# Nanobody mutations at an interface with a bacterial exosortase

Target, a bacterial exosortase: MSPERPVQQHDLSEFSTFFKASQAICHQEKHKVFQLRHKVYCEELRFEPCQPSGLEQDAFDTRALHCSLAEAHSGEIAGTVRLIHCEQEQEPAPLPIEQYFAGRFTAPHLMPQCFPRQHVCEISRLAVAAKFRRRLKDATAKDLPALNSISQPFNRFIAIGLYLMATALCLEKGYYHGFVSIEPSLARILQRIGINFTLIGEIIEFNGKRAPYYLDGRQVIANLQPEYRQLMQTLSLQLLTVPEQAIITKQLNDDADVQWASA

Starting nanobody, numbered sequentially along the chain: QVQLVESGGGVVQPGRSLRLSCAASGFDIELYRMGWYRQAPGKQRELVASINGLLGAINYADSVKGRFTISRDNSKNTMYLQMNSLKPEDTAVYYCAKGELINGRTWRFYWGQGTQVTVSS

This is the structural model for those sequences.
């Protein structure tokens, strides 16, 4: 199928100028994440019941890492995605994919149960704010200021960026075996850029079509198209920055104390 | 046994170039965060440039962006720092470092012995 029109060339390296990646760690940051999830999952999609708090949360959030993208010039959250891990559980709790697809897996060697739990994660709760999803031809008058913003040419990459961020964080944390429950159409989009999902079970109808996929995060690096690999690298630097100087200073001081005591 | 051996330091005039090498043994540099750090007399050791493990993401200190290039050759287990347009402010002992994330939570850094770079007229 031929393109409808030539796509205007935008260097994906510019995406990180307009959108900033971070982990939501403190209560205030997570509050913004849960508000966005409420707007998307409860109010727009009606997948979850609306809450008087205006926050969408579940039990899996207690063992989750939250990634977000914010528009640089406004600071407004543009999107979020969640990584559910199995570390530090006194009793192993199942991942959502293990519950929803129980008895429906078709690749027995790639189920979450086949891997050490410290190396497994599930990526879920991708949410993109409505103003960053609307196109000009679908816009109402209240949408037009957001659609005319300087960041608008990059809005179509927000969901891709969120998955790249999640994959980068998985690699950093040693969660090499990633699992998702997503629409097959989204899986195909991500596969075209080199995020090679393996279908591991039956498609189900639950708030739309959902299929279970496996991803080896270690292989994503080799398979990503070059521009998306570069984007993943740029976003990972924003996500994974630690206060390195304080850590190094402490370790150098501690090592000097040990060397002194040994002398 | 982690070993990191820096080489390529020396005395050069401002505006010239040097290339540092870090030969690593006891581990595969491709799997870990690797970096170049420097320490001038009386100052704290500071990041110059780093490459994150399998992802290969590269970061530079603002003071060296556009002048320095970090690279690695995984087949030789060696990391490099190409330093162009050197300034007197770049004078320091340069250290190669391996960063390791212990138990998914705690960073530990392993250091070479360092190589002196002196930029003076």
């Amino acid at each position: 199928m031929s393109p409808e029109r030539p796509v205007q060339q935008h260097d994906l390296s510019e995406f990180s100028t307009f959108f900033k990646a971070s982990q939501a760690i403190c209560h205030q940051e997570k509050h913004k994440v849960f508000q966005l999830r409420h707007k998307v999952y409860c109010e727009e999609l009606r997948f979850e019941p609306c809450q008087p708090s205006g926050l969408e949360q579940d039990a899996f959030d207690t063992r989750a890492l939250h990634c977000s993208l914010a528009e640089a010039h406004s600071g407004e959250i543009a999107g979020t995605v969640r990584l559910i891990h199995c570390e530090q559980e006194q009793e192993p709790a199942p991942l959502p994919i293990e519950q929803y697809f129980a008895g429906r897996f078709t690749a027995p060697h790639l189920m979450p149960q086949c891997f050490p739990r410290q190396h497994v994660c599930e990526i879920s709760r991708l949410a993109v704010a409505a103003k960053f999803r609307r196109r000009l031809k679908d816009a109402t008058a209240k949408d037009l200021p957001a659609l005319n913003s300087i960041s608008q040419p990059f809005n179509r990459f927000i969901a891709i960026g969120l998955y790249l961020m999640a994959t980068a964080l998985c690699l950093e944390k040693g969660y090499y075996h990633g699992f998702v429950s997503i629409e097959p159409s989204l899986a195909r989009i991500l596969q075209r850029i080199g995020i090679n999902f393996t279908l591991i079970g039956e498609i189900i109808e639950f708030n739309g079509k959902r299929a279970p996929y496996y991803l080896d995060g270690r292989q994503v690096i080799a398979n990503l198209q070059p521009e998306y690999r570069q984007l993943m690298q740029t976003l990972s630097l924003q996500l994974l920055t630690v206060p390195e100087q304080a850590i190094i200073t402490k370790q150098l001081n501690d090592d000097a104390d040990v060397q002194w005591a040994s002398a | 046994q982690v070993q990191l051996v820096e080489s390529g330091g020396g005395v050069v005039q401002p505006g010239r170039s040097l290339r540092l090498s870090c030969a690593a043994s006891g581990f595969d540099i491709e799997l870990y965060r690797m970096g170049w750090y420097r320490q001038a007399p009386g100052k704290q050791r500071e990041l110059v440039a780093s490459i994150n493990g399998l992802l290969g993401a590269i970061n530079y200190a603002d003071s060296v962006k556009g002048r320095f290039t970090i690279s690695r050759d995984n087949s030789k287990n060696t990391m490099y720092l190409q330093m162009n347009s050197l300034k007197p402010e770049d004078t320091a002992v340069y250290y190669c470092a391996k960063g390791e994330l212990i138990n998914g939570r705690t960073w530990r850094f392993y250091w070479g012995q360092g190589t002196q770079v002196t930029v003076s007229s």

All structures and outcomes described here were computed rather than measured.

## CDR2 and the neighboring loops

Trial 1 introduced A57V+R108S into the starting design, where A57 lay against target Q233 and L237, and R108 formed a salt bridge with target D255. According to the structural model, the pair decreased binding. No reliable pose emerged, so crowding at position 57 could not be distinguished from loss of the charge pair.

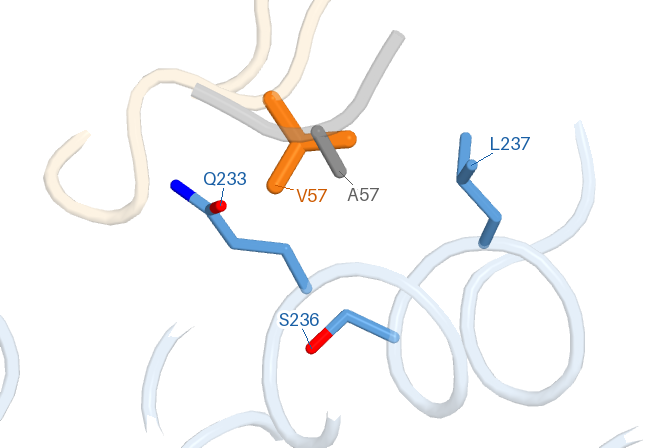
A57V beside target Q233, S236 and L237, with the old side chain gray, the new one orange and target residues blue. Here and below, any dashes link polar atoms that lie close in one sampled model; a bond that most other predictions lack is treated as absent in the text.

Trial 2 tested N52L, replacing an asparagine that only grazed target L237. Introducing it was predicted to raise binding greatly, and it was carried forward. L52 packed against target L237, while binder L55 traded packing on target Q233 for L171. A nonpolar side chain probably suited this helical surface better than an amide, which is costly to bury without hydrogen-bond partners.

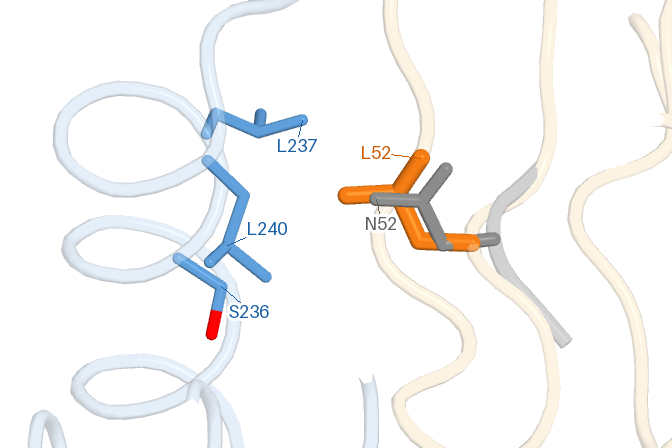
N52L beside target S236, L237 and L240.

Trial 3 combined R33Y+L52Q+F109S. R33 formed salt bridges with target E172 and E244, L52 touched target L237, and F109 rested on target I248. The combination was flagged for a large drop in predicted affinity. It had no dependable pose, but removing a positive charge and two hydrophobic contacts was a plausible cause.

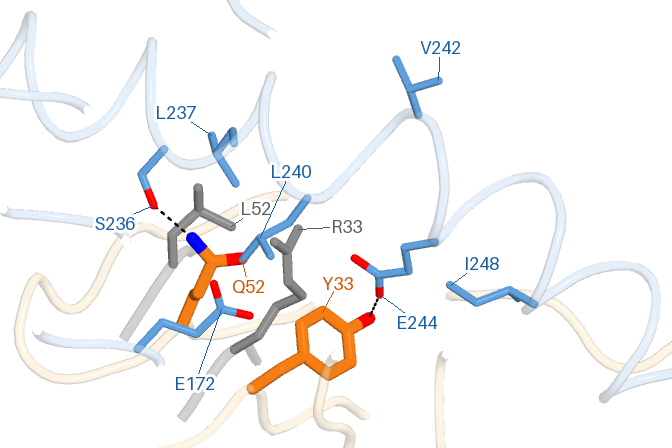
R33Y+L52Q near target E172, L237 and E244.

Trial 4 made I58R+T106D+F109Y. I58 brushed target L237, T106 had no consistent partner, and F109 packed against target I248. The predicted effect on binding was favorable, and all three were kept. Y109 added a hydrogen bond to target E244 and packing on E244 and I247, whereas R58 and D106 gained no contacts. The tyrosine hydroxyl may have helped, although it was not tested alone.

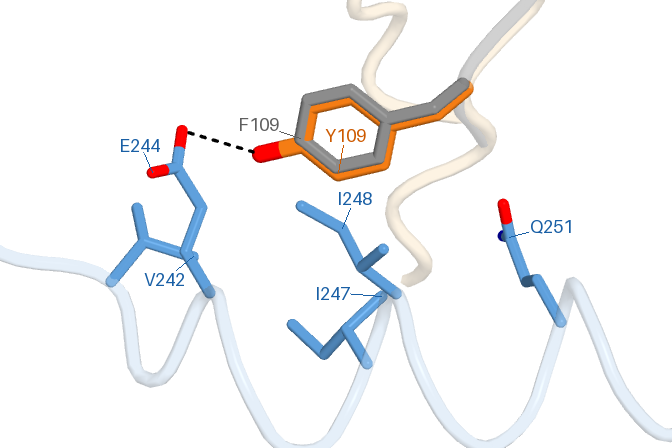
F109Y beside target E244, I247, I248 and Q251.

Trial 5 tested L55I+Y109N. L55 touched target A168, L171 and M232, and Y109 held the contacts just described. The model indicated a stronger interface, and this became the best design so far. I55 packed against target A168, E172, Q233 and S236, and binder L52 also reached E172 and S236. N109 made only marginal contact, so a better seating of CDR2 may have outweighed the loss of the ring.

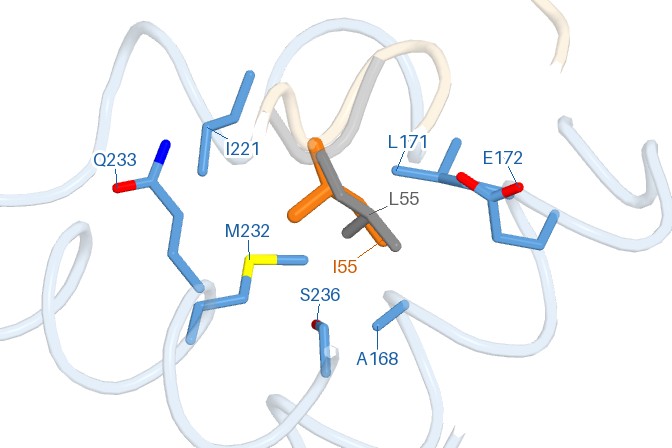
L55I among target A168, L171, E172, M232, Q233 and S236.

## CDR1, CDR2 and the region around target E172

Trial 6 introduced G53D+R58S+R105K. The G53 backbone hydrogen-bonded to target E172, R58 grazed target L237, and R105 lay against target I25. What these mutations produced was much weaker predicted binding. D53 sat close to target E172, K105 had no stable contact, and the pose shifted. Repulsion between the carboxylates was a likely contributor.

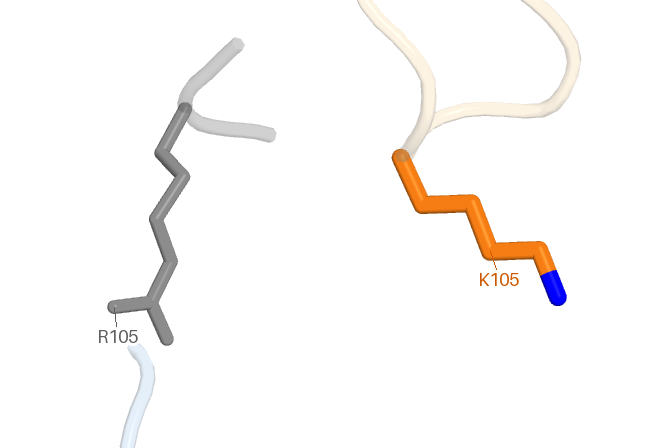
R105K, with the old binder overlaid on the new pose and no target residue near enough to draw.

Trial 7 tested A57F, at the alanine touching target Q233 and L237. According to the model, it sharply decreased binding. F57 reached target I221, M232, Q233 and S236, but the binder moved, and its framework residues Q44 and R45 lost contacts with target Q245. The ring apparently fitted only by displacing other parts of the interface.

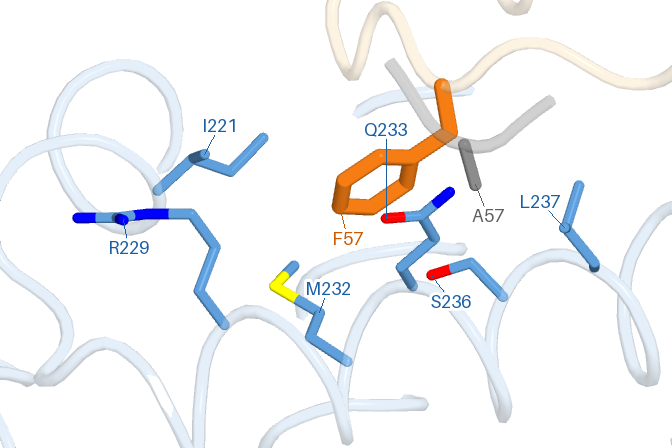
A57F near target I221, M232, Q233, S236 and L237.

Trial 8 made R33L+N59E. R33 formed a salt bridge with target E244, while N59 lightly touched target L237 and T241. Introducing the pair was predicted to lower binding greatly. In a shifted pose, L33 met target V242, E59 remained peripheral, and binder Y37 lost its contacts with target E244 and I248. Losing the salt bridge may have mattered, as may adding a negative charge.

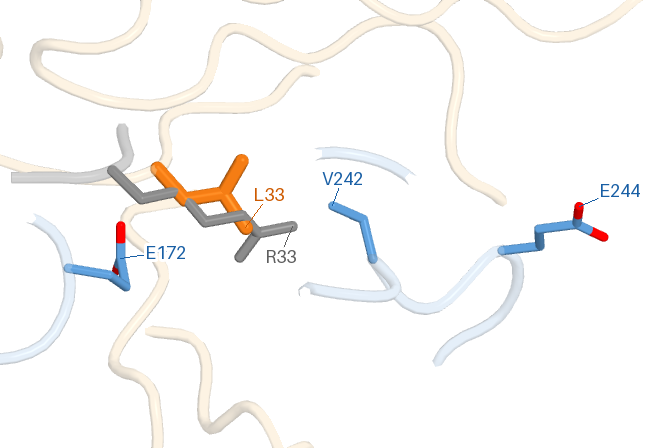
R33L near target E172, V242 and E244.

## The CDR2 tip and CDR3

Trial 9 combined L54M+A57L+N109T. L54 packed against target L171 and R218, A57 against target Q233 and L237, and N109 skimmed target E244 and Q251. Predicted affinity fell steeply. No trustworthy pose was obtained, although excess bulk at position 57 would be consistent with trial 7.

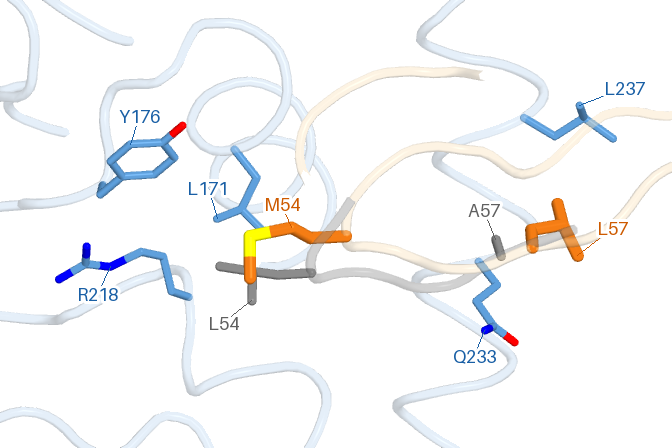
L54M+A57L near target L171, R218, Q233 and L237.

Trial 10 tested I55L+R58I+D106S. I55 contacted target A168, E172, Q233 and S236, R58 grazed target L237, and D106 now rested on target I247. The computed effect on binding was strongly unfavorable. L55 packed against target A168, I221 and M232, S106 lost target I247, and framework contacts with target Q245 and I248 were lost. Isoleucine's branching near the backbone may have fitted better, but its contribution was not isolated.

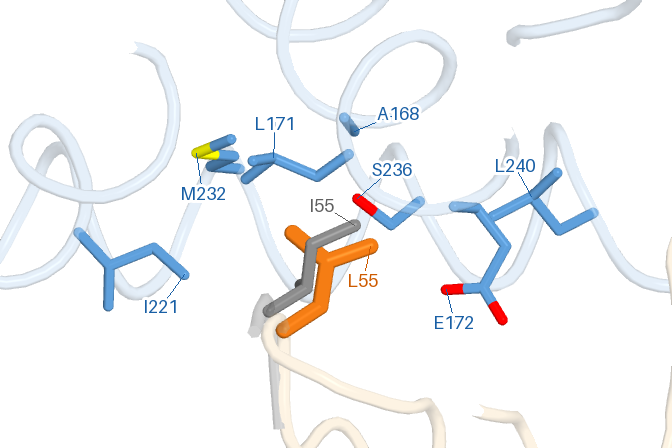
I55L among target A168, E172, I221, M232 and S236.

Trial 11 introduced G53L, where the glycine backbone hydrogen-bonded to target E172. The model indicated a much weaker interface and could not place the binder confidently. Because leucine is uncharged, the result suggested a need for glycine's small size or backbone flexibility.

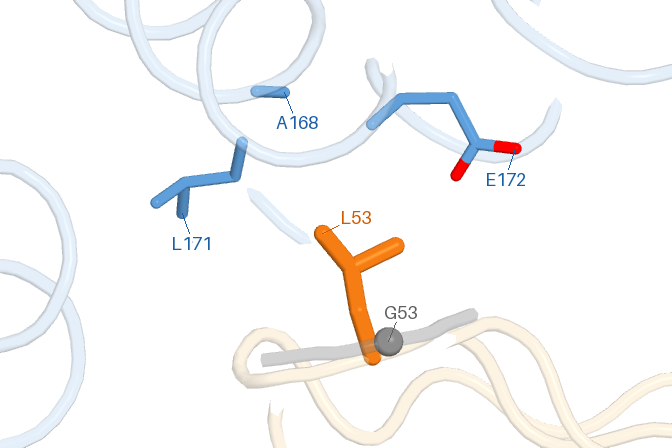
G53L beside target A168, L171 and E172.

Trial 12 made L54Q+R58M+N109Y. L54 lay against target L171 and R218, while R58 and N109 made only glancing contacts. What the combination produced was weaker predicted binding. Y109 regained its hydrogen bond to target E244 and packing on I248, but Q54 and M58 scarcely touched the target. The tyrosine apparently could not offset the changes in CDR2.

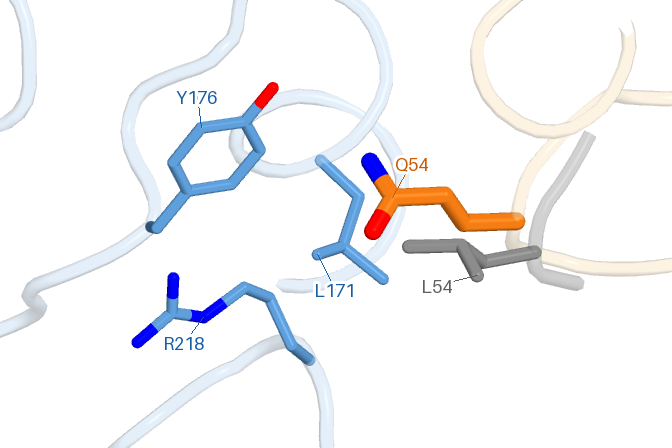
L54Q beside target L171, Y176 and R218.

Trial 13 tested L54I+R105G+N109D. L54 touched target L171 and R218, R105 touched target I25, and N109 skimmed target E244 and Q251. According to the model, binding decreased greatly. I54 retained only target R218, G105 lost target I25, D109 had no steady partner, and the pose shifted. Both reduced packing and a more negative CDR3 near target E244 could have contributed.

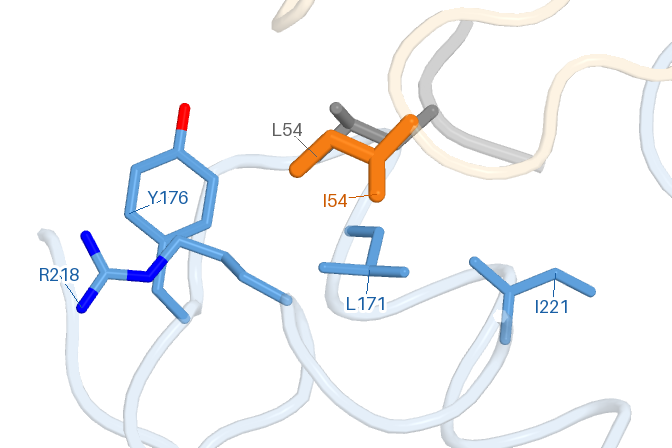
L54I near target L171, Y176, R218 and I221.

Trial 14 combined L52N+A57T+N109H. L52 packed against target E172, S236 and L240, A57 against target Q233 and L237, and N109 was peripheral. Introducing these mutations was predicted to lower binding sharply. No reliable pose resulted, but the decline agreed with trial 2, which had favored leucine over asparagine at position 52.

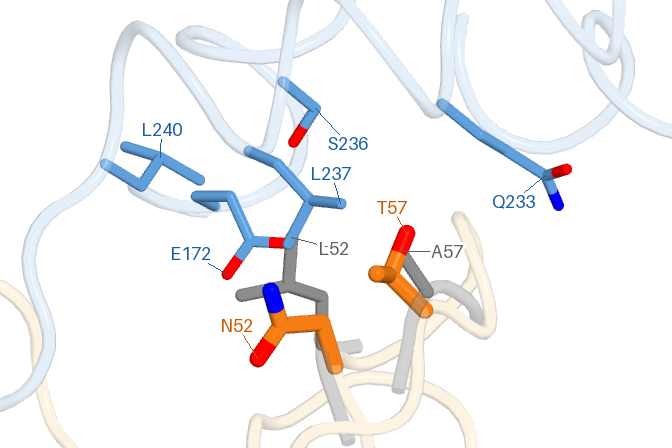
L52N+A57T near target E172, Q233, S236, L237 and L240.

Trial 15 introduced G53N+A57F+G104F. The G53 and G104 backbones hydrogen-bonded to target E172 and Q23, respectively, and A57 touched target Q233 and L237. The variant was flagged for much lower predicted affinity and lacked a credible pose. Positions 53 and 57 had each resisted enlargement already, so the effect of G104F remained unknown.

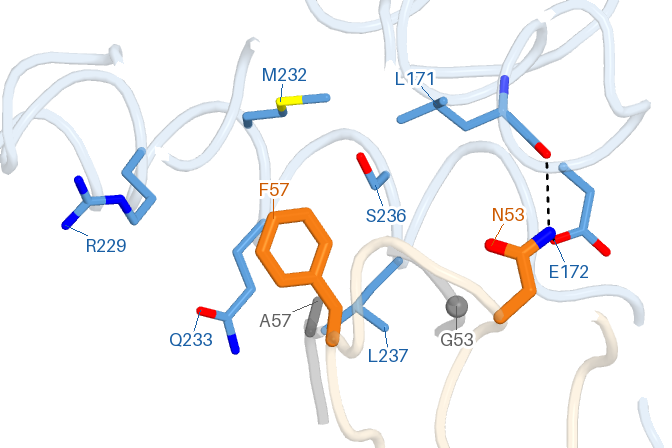
G53N+A57F near target L171, E172, Q233 and L237.

Trial 16 tested L54N, at the leucine contacting target L171 and R218. Its predicted effect on binding was strongly unfavorable. N54 kept target L171 but lost R218, and binder L52 lost target E172 and L240. The hydrophobic side chain at position 54 probably helped seat the surrounding loop.

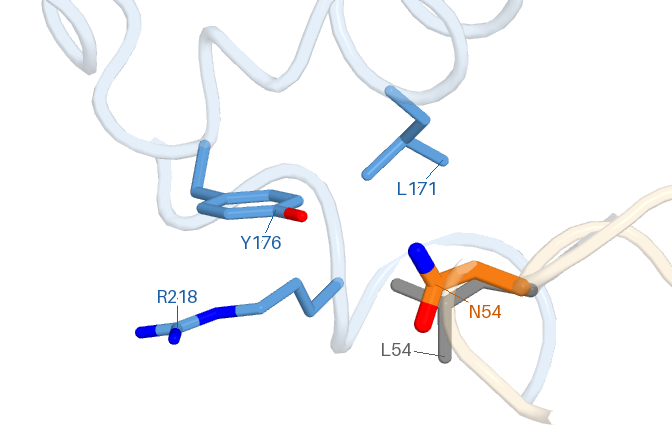
L54N beside target L171, Y176 and R218.

Trial 17 made W107R. The tryptophan packed against target E244 and hydrogen-bonded to the target L240 backbone and, through its own backbone, to target Q251. The model indicated a weaker interface. R107 formed a salt bridge with target E244, but the pose shifted and binder R33 and Y37 lost that same glutamate. The new charge pair seemingly displaced existing interactions instead of adding to them.

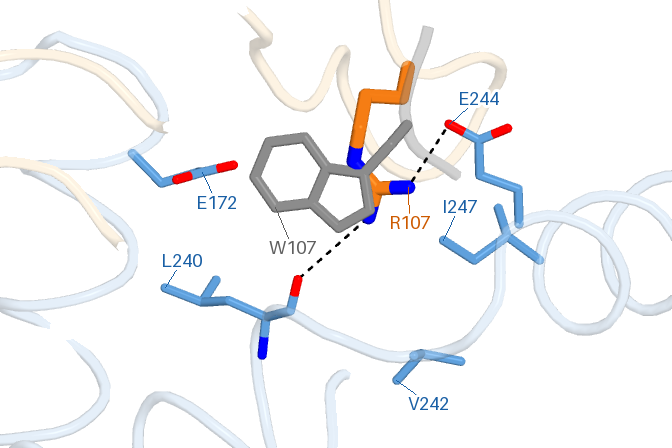
W107R near target L240, V242, E244 and I247.

## The complete interface

The best design overall came from trial 5. It carried N52L+L55I+I58R+T106D+F109N relative to the start, had a confidently modelled interface, and was predicted to bind far better.

Final sequence: QVQLVESGGGVVQPGRSLRLSCAASGFDIELYRMGWYRQAPGKQRELVASILGLIGARNYADSVKGRFTISRDNSKNTMYLQMNSLKPEDTAVYYCAKGELINGRDWRNYWGQGTQVTVSS

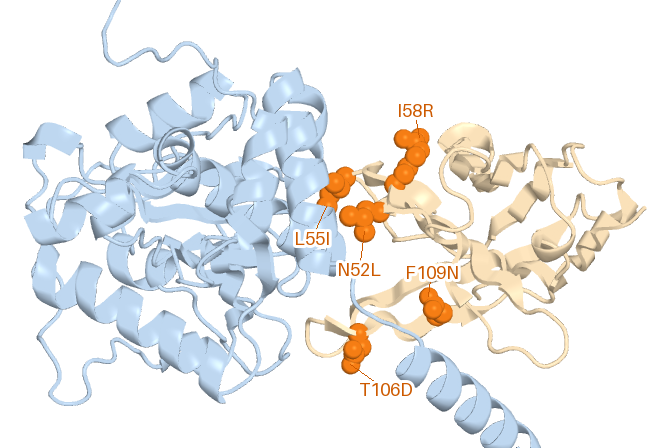
The final complex, with the target pale blue, the binder pale orange and side chains that differ from the start as orange spheres.

The predictions favored a hydrophobic, closely fitted CDR2 against the target helices bearing A168–E172 and Q233–L240. Single mutations supported leucine at binder positions 52 and 54, glycine at 53 and a small residue, alanine, at 57. Support for I55, R58 and D106 came only from combinations, and position 109 did not require an aromatic ring when I55 was present.

Around target E244, the favored designs kept the binder's positively charged R33, hydrogen-bonding Y37 and aromatic W107, while framework residues Q44, R45 and W111 covered target Q245, I248 and L252. The predictions argued against bulk at binder positions 53 and 57, polar replacements at 52 and 54, an acidic side chain beside target E172, and an arginine at binder position 107 competing for target E244.